Designing a minibinder for a Kyrpidia helix-turn-helix domain

How do you grip a surface that is already comfortable in water? This site on the HTH iclR-type domain-containing protein from Kyrpidia is rich in serine, asparagine, lysine and arginine, so a binder must repay polar groups for the water it displaces while finding something to pack against.

The target sequence: MISRRKEAEIVQTSKSTLVTVGNALRLLKLFSHETAEIGVNEMSRALMLAKSTVSRMVSTLVQESILERNPENGKYRLNPLLLEIGLIAQERFGRESATNPPEEGRHERGSP

The starting minibinder, 92 residues long: PPARKYGKYDTKEEAKAEFRKLVEALIASGKASIDPSEFDLDTLEGLIAAFEYYESVDMDDKEYMDFVDAMMQLAEEFGEEEAEEFFDKYFQ

Predicted starting complex, target first:
């Protein structure tokens, strides 16, 4: 009765979910010091994805404030929100002892 | 007007007009030759045919962004189920 757990349905669901997230993350990694703005044409070539698939991904990333559109040239760039996320991650690992005193009964945030 | 996921324009007729303006520019620049009147943008079948033809055109990034914006909004105007069929075909 367990043959279903080998079924393509389970594998297909996992692969589809992981692939979409993986592709979005690979898209973000295309940005660099040399390439601050990237259009769908280059993203499509670099990711080996159809332009329509890329367009849907970037539209979602813009809606979620991860990318910004530049309608003047049709390219996209990283949203400053990513800096805030990076600073939070860095703060938790690099600065946790400085302003985070869990003195008796303090907020979980400590300082603020 | 309420924001839409792909809604840059207030009406279907405005989205069609902007699409025609884009394609006319593509034709004027020699990148396309088929006029938008060759496609029935009031049917999903016609919209799909237009997408398939113009998506293959060598558009620059701005032209492609404007093209996709128009196509997505036109697809949304058919209704949720029809729009999902369009999205699933091209955004896998």
């Amino acid at each position: 009765m367990i043959s279903r757990r080998k079924e393509a349905e389970i594998v297909q669901t996992s692969k589809s979910t992981l692939v979409t997230v993986g592709n979005a993350l690979r898209l973000l990694k295309l940005f660099s010091h040399e390439t601050a703005e990237i259009g769908v044409n280059e993203m499509s070539r670099a990711l080996m994805l159809a332009k329509s698939t890329v367009s849907r991904m970037v539209s979602t990333l813009v809606q979620e404030s991860i990318l910004e559109r530049n309608p003047e040239n049709g390219k996209y760039r990283l949203n400053p929100l990513l800096l805030e996320i990076g600073l939070i991650a860095q703060e938790r690992f690099g600065r946790e002892s400085a302003t985070n005193p869990p003195e008796e009964g303090r907020h979980e945030r400590g300082s603020p | 007007p309420p924001a839409r996921k792909y809604g840059k324009y207030d009406t279907k007729e405005e989205a069609k007009a902007e699409f025609r303006k884009l394609v006319e520019a593509l034709i004027a620049s020699g990148k396309a030759s088929i006029d938008p009147s060759e496609f029935d943008l009031d049917t999903l079948e016609g919209l799909i045919a237009a997408f398939e033809y113009y998506e293959s055109v060598d558009m620059d990034d701005k032209e492609y962004m404007d093209f996709v914006d128009a196509m997505m909004q036109l697809a949304e105007e058919f209704g949720e189920e029809e729009a999902e069929e369009f999205f699933d075909k091209y955004f896998q």

Every structure and effect on binding here is a computed best guess, not a measurement. Substitutions are always in the binder, and each variant is built from and compared with the incumbent, the best design so far.

Begin with Lys5Leu, Lys62Arg and Phe87Tyr. Lys62, in helix 4, rests on target Asn73 and hydrogen-bonds to the backbone of target Pro71, while Lys5 and Phe87 graze target Gln63 and Arg56, respectively. Is this variant a weaker or stronger partner? Apparently neither, by prediction, so the incumbent stays. Arg62 loses the Pro71 bond and the Tyr87 backbone gains one to Arg56, perhaps an even trade.

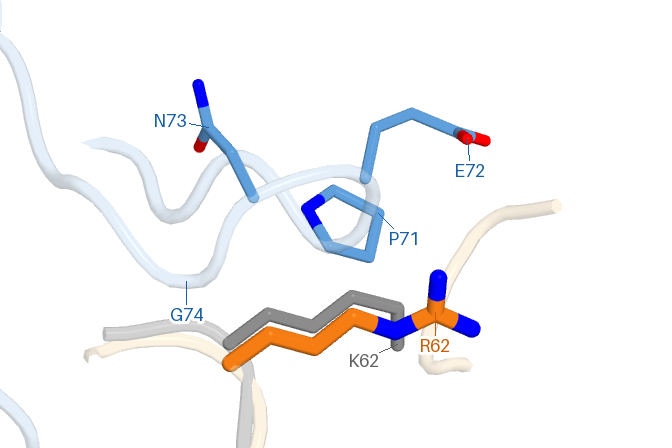
Lys62Arg beside target Pro71 to Gly74, with the old side chain gray, the new one orange and target residues blue. Dashes in these pictures mark polar contacts in a single prediction; the text counts only contacts that most of the models share.

Now take Lys16Leu, Lys62Gln and Val68Arg. Lys16 has no lasting contact, Lys62 holds the target's Pro71 and Asn73 loop, and Val68 in helix 4 brushes target Ser55. How would you describe the impact on binding? Strongly negative, the prediction says. No reliable complex emerges to inspect, though an arginine might be too long and too positive so near this basic surface.

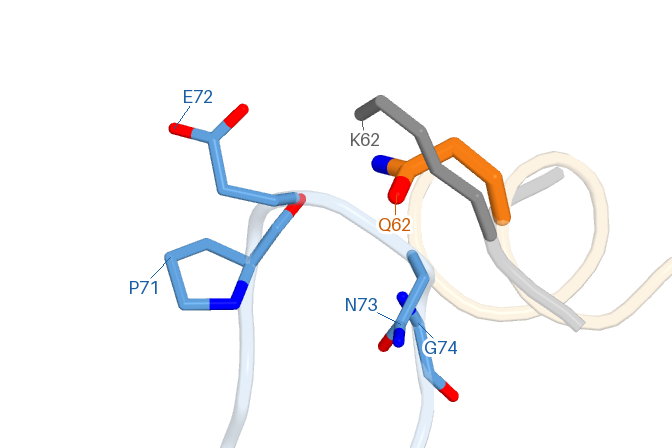
Lys62Gln beside target Pro71, Glu72, Asn73 and Gly74.

Met65, in helix 4, lies against target Arg69, Gly74 and Tyr76, near the loop that Lys62 holds, while Lys89 has no steady partner. If Lys62Met, Met65Glu and Lys89Glu were the only differences, would binding remain the same? No, it is predicted to decrease. Met62 lies along the loop without its former hydrogen bonds. Glu65 keeps the packing and adds a hydrogen bond to Tyr76, which may not repay partly burying a charge.

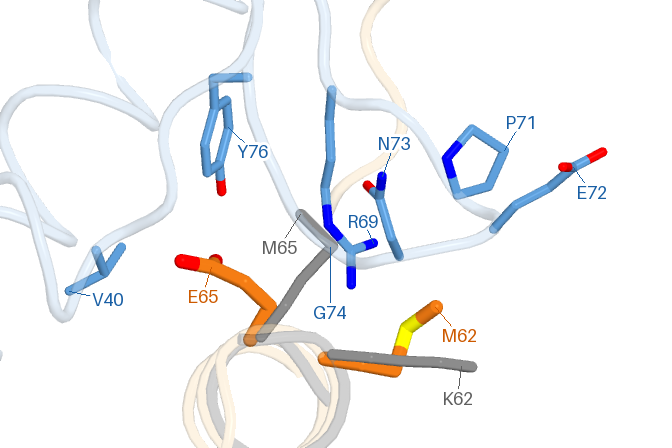
Met65Glu and Lys62Met with target Arg69, Asn73, Gly74 and Tyr76.

Glu55, in helix 3, lightly touches target Lys51 and Ser52. Does Glu55Tyr, joined by Lys62Met at the target loop and Phe87Tyr near target Arg56, make a weaker or stronger partner? Much weaker, it appears, with no trustworthy placement in the model. Losing an acid near a target lysine could matter, but the three effects cannot be separated.

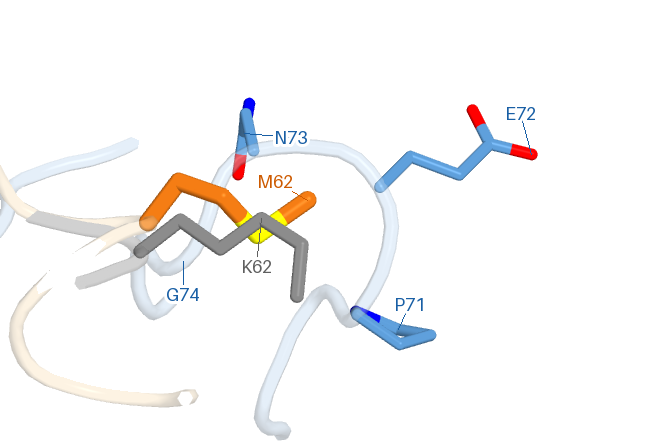
Lys62Met beside target Pro71 to Gly74.

What impact would you expect from Asp10Glu, Pro36Ala and Lys62Ala, which alter two loop residues without steady contacts and remove the side chain that reaches target Pro71? Negligible, by prediction, and the incumbent stays. Ala62 still rests on target Asn73 and bonds to it backbone to backbone, suggesting that the lysine's bond to Pro71 is dispensable.

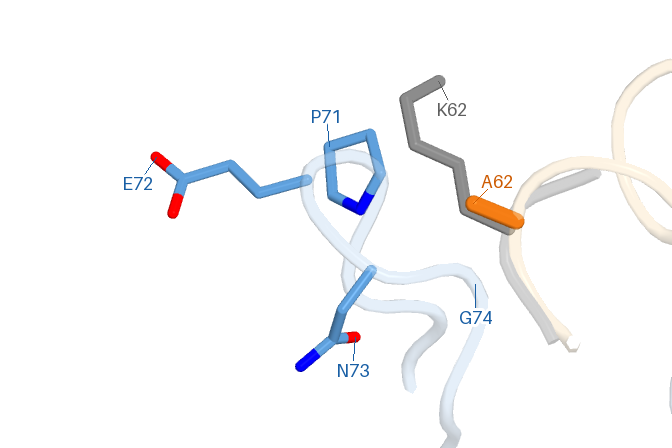
Lys62Ala beside target Pro71 to Gly74.

Consider Ile34Lys, Val68Pro and Glu85Ala, where only the valine touches the target, faintly, at Ser55. Would binding hold steady? No, the computed binding falls. Pro68 presses on Ser55, but binder Lys62, Tyr64 and Tyr90 lose hydrogen bonds to the target. Proline lacks the backbone NH that a helix relies on, so it may distort helix 4.

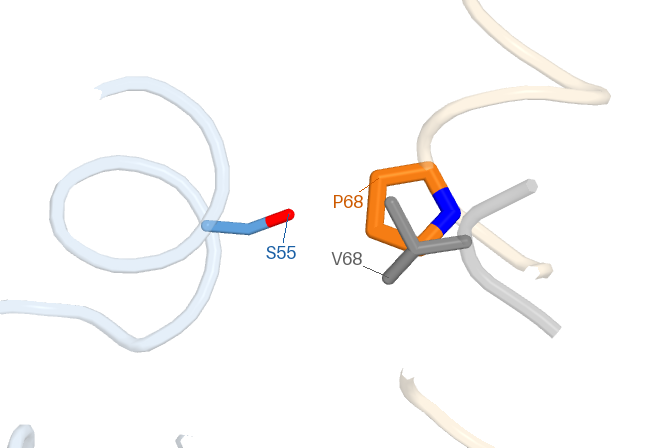
Val68Pro beside target Ser55.

Phe51 lies against target Ser52, the Tyr90 backbone hydrogen-bonds to that serine, and Asp69 forms a salt bridge with target Arg69. Is a variant with Phe51Tyr, Asp69Ser and Tyr90Arg weaker or stronger? Neither, as modelled, and it is set aside. Those contacts fade or vanish, but binder Phe87 and Phe91 gain packing on target Arg56 and Thr53, respectively, which may compensate.

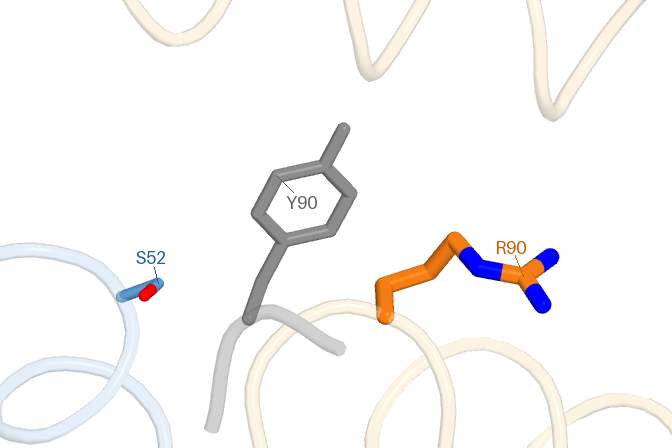
Tyr90Arg beside target Ser52.

How would you judge Lys62Glu, Met65Asp and Tyr90Leu, which replace the partners of the target's Asn73 loop, Tyr76 patch and Ser52? The predicted impact is severely negative. No dependable arrangement of the chains is found. A short, charged aspartate plausibly makes a poor replacement for methionine's greasy reach, although its companions may contribute.

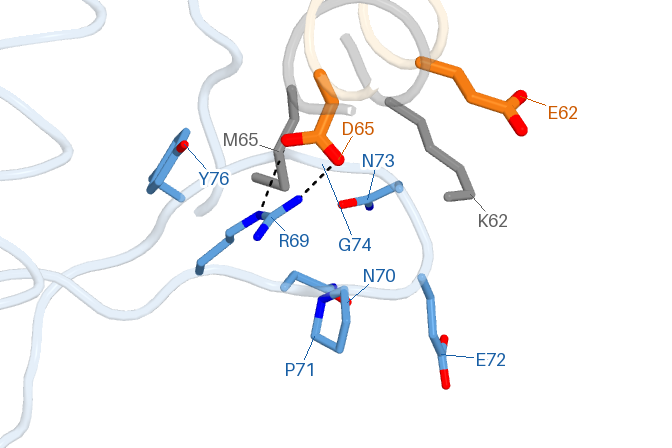
Met65Asp and Lys62Glu with target Arg69 to Gly74 and Tyr76.

Next come Lys5His, Met65Tyr and Phe91Gln. Lys5 skims target Gln63, Met65 covers the target's Tyr76 patch, and Phe91, in the binder's tail, rests on target Ser52 and Arg56. Would binding stay the same? No, it is expected to drop. Tyr65 meets target Pro71 instead of Tyr76, the salt bridge from binder Asp69 disappears, and Gln91 keeps Arg56, adding a backbone hydrogen bond, but leaves Ser52. Poorer packing at either patch could be responsible.

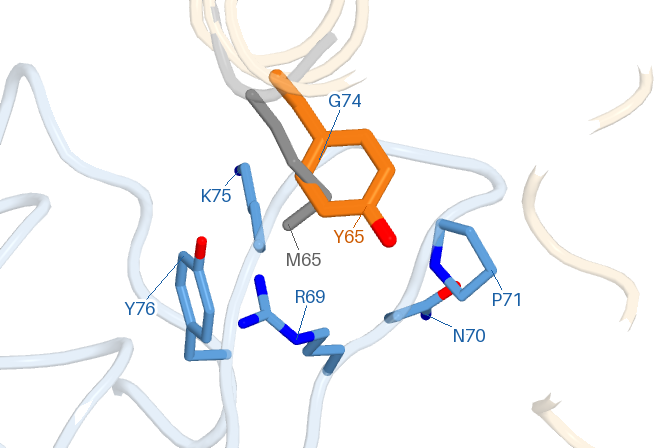
Met65Tyr with target Arg69, Pro71, Gly74 and Tyr76.

Asp60, in the loop before helix 4, just reaches target Asn41, and Tyr90 in helix 5 bonds through its backbone to target Ser52. Do Asp60Ser and Tyr90Gln give a weaker or stronger partner? Stronger, the model suggests, and this becomes the incumbent. Both new residues only graze those partners, while binder Phe87 settles against target Arg56. Helix 5 may sit better, but neither substitution can claim the credit alone.

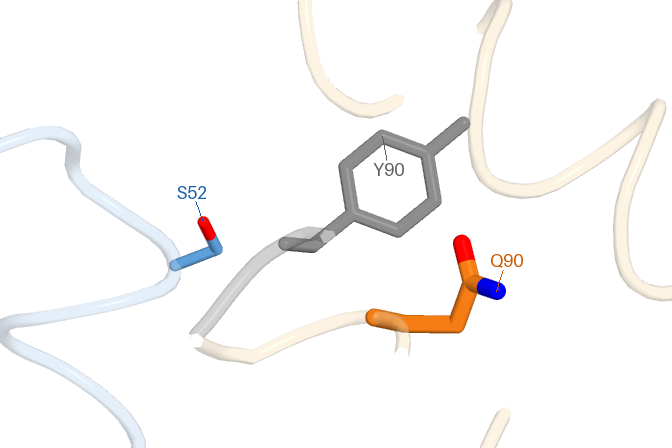
Tyr90Gln beside target Ser52.

In this incumbent, Lys62 still engages target Pro71 and Asn73, and the backbone of terminal Gln92 bonds to target Thr53. What is the impact of Lys62Gly with Gln92Asn? Very negative, by prediction. Gly62 has only a backbone bond with Asn73, Asn92 lets go, and binder Met65 leaves target Tyr76. Since alanine is tolerated at 62, glycine may loosen the helix, though the lost tail contact is another candidate.

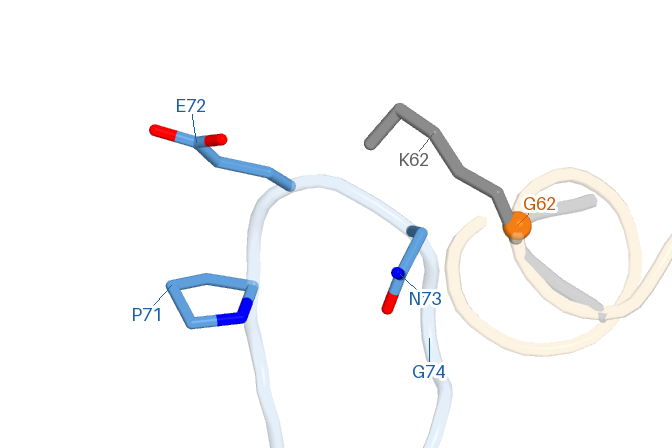
Lys62Gly beside target Pro71 to Gly74.

Met65 now contacts target Arg69, Pro71, Gly74 and Tyr76, and Val68 still brushes target Ser55. With Met65Phe and Val68Ile, would binding remain the same? Yes, about the same as computed, so the incumbent stands. Both new residues keep those contacts, with packing gained and lost elsewhere. The patch seems to accept a nonpolar ring as well as a flexible chain.

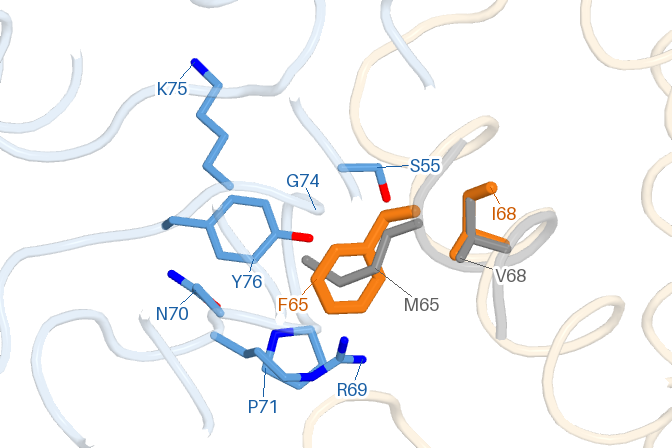
Met65Phe and Val68Ile with target Ser55, Arg69, Pro71, Gly74 and Tyr76.

Pro2Leu and Ala3Leu in helix 1, and Gln73Ser in helix 4, replace residues with no steady hold on the target. Is the variant weaker or stronger? Stronger, it is predicted, and all three pass into the new incumbent. The replacements make no lasting contact either, so the interface does not explain the gain.

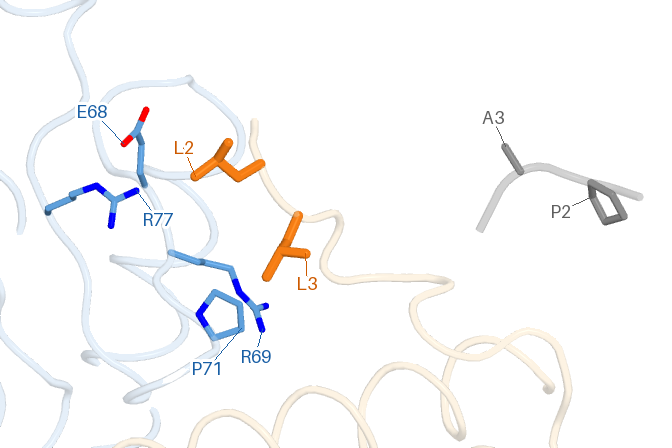
Ala3Leu and Pro2Leu, the old binder overlaid on the new pose, with target Glu68, Arg69, Pro71 and Arg77.

Tyr64, in helix 4, lies against target Val40 and Lys51 and hydrogen-bonds to the backbone of target Ser52. Asp69 pairs with target Arg69, and Lys8 has no steady contact. How would you rate Lys8Ala, Tyr64Phe and Asp69Thr? Their modelled effect is strongly negative. Phe64 keeps the packing but loses the hydrogen bond, and Thr69 loses the salt bridge. Because the Asp69Ser variant manages without that bridge, suspicion falls on the missing tyrosine hydroxyl, though nothing isolates it.

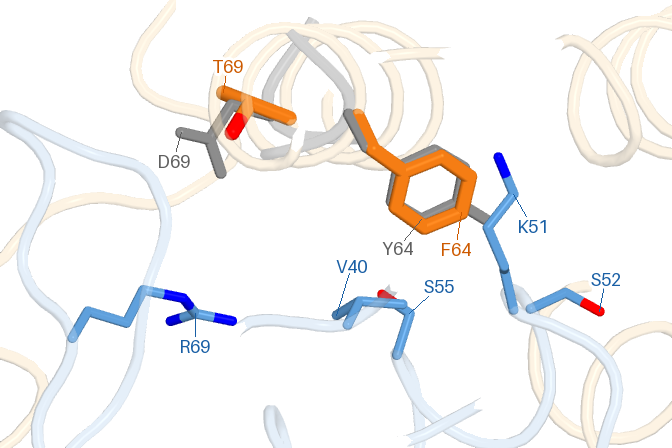
Tyr64Phe and Asp69Thr with target Val40, Lys51, Ser52, Ser55 and Arg69.

Phe87, in helix 5, leans on target Arg56, while binder Glu45 and Glu63 have no stable partners. Would Glu45Asp, Glu63Gln and Phe87Leu leave binding unchanged? No, it is predicted to increase, and this variant becomes the incumbent. Leu87 also leans on Arg56. Leucine may fit the arginine's hydrocarbon stem better, but the contacts do not settle the cause.

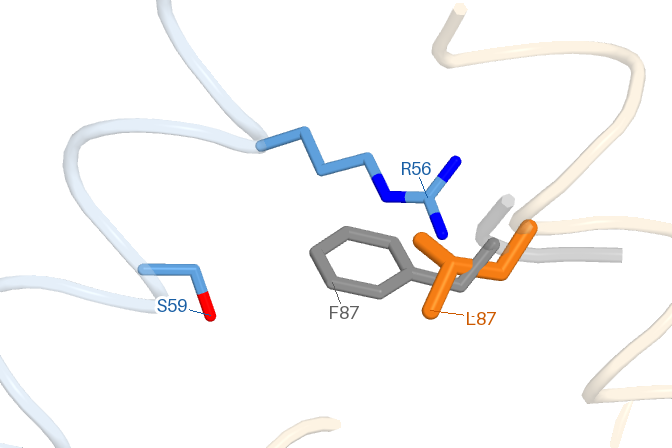
Phe87Leu with target Arg56 and Ser59.

Do Leu22Ile, Phe78Leu and Glu80Asp, at positions in helices 2, 4 and 5 without steady target contacts, weaken or strengthen binding? They weaken it, according to the model. The new residues also stay clear, and binder Gln90 even gains a backbone bond to target Ser52. The contacts offer no explanation, so the binder's own packing may be suffering.

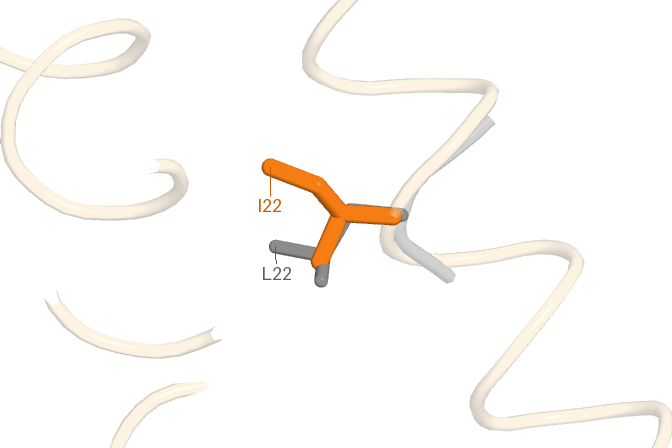
Leu22Ile, with no target residue near enough to draw.

Leu2 has no lasting contact, Glu55 skims target Lys51 and Ser52, and Phe91 covers target Ser52, Ser55 and Arg56. What is the impact of Leu2Asp, Glu55Ser and Phe91Tyr? Sharply negative, as computed. Tyr91 hydrogen-bonds to the backbone of target Ser52 and Arg56 and exchanges target Ser55 for Thr53, while the new serine grazes only Lys51. Those bonds may not repay burying a hydroxyl, or the cost may lie at binder positions 2 or 55.

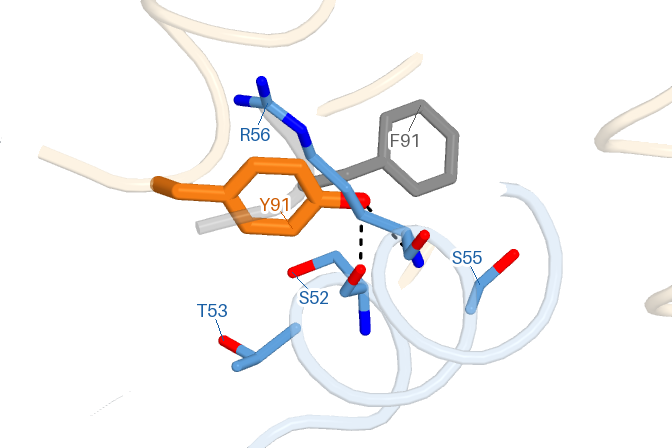
Phe91Tyr, the old binder overlaid on the new pose, with target Ser52, Thr53, Ser55 and Arg56.

In the loop before helix 4, Val57 bonds through its backbone to target Lys51, and Asp58 has no steady partner. With Val57Ile and Asp58Glu, would binding remain the same? Yes, roughly, by prediction, and the incumbent stays. Ile57 keeps the bond and Glu58 remains free, presumably because a backbone contact cares little about so mild a change.

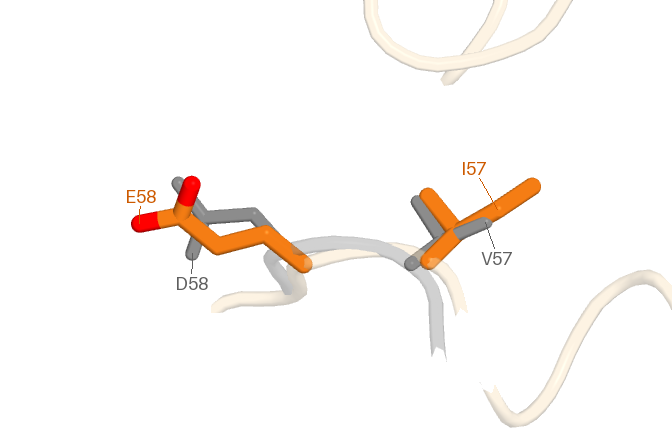
Val57Ile and Asp58Glu, with no target residue near enough to draw.

The best design therefore carries Pro2Leu, Ala3Leu, Glu45Asp, Asp60Ser, Glu63Gln, Gln73Ser, Phe87Leu and Tyr90Gln. It is predicted to be a far better partner than the starting design, with a confidently modelled interface.

Its sequence: PLLRKYGKYDTKEEAKAEFRKLVEALIASGKASIDPSEFDLDTLDGLIAAFEYYESVDMSDKQYMDFVDAMMSLAEEFGEEEAEEFLDKQFQ

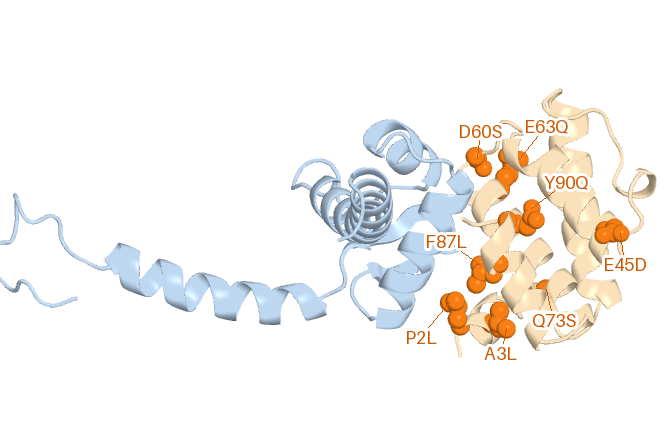
The final complex, target pale blue and binder pale orange, with side chains that differ from the start as orange spheres.

So what does this target want? The predictions favor an interface centred on helix 4. Binder Asp61 hydrogen-bonds to target Asn41, although it is never varied. Binder position 64 favors tyrosine, with its ring on target Val40 and Lys51 and its hydroxyl at the Ser52 backbone. Position 65 favors a nonpolar side chain, methionine or phenylalanine, across target Arg69, Pro71, Gly74 and Tyr76. Position 62 accepts lysine, arginine or alanine against target Asn73, and the salt bridge from binder Asp69 seems optional.

Around that helix, the backbones of binder Val57 and Met59 bond to target Lys51 and Asn41. Target Arg56 receives nonpolar packing from binder Leu87 and Phe91 and a countercharge from binder Asp88.

The predictions disfavor variants with acids or tyrosine at binder position 65, glycine at 62, phenylalanine at 64, proline or arginine at 68, polar groups at 91, or the loss of Glu55, though each of these comes with other substitutions. They favor covering this polar surface with nonpolar side chains and a few well-placed hydrogen bonds over simply adding more bonds, and they respond, in both directions, to residues that make no steady contact with the target.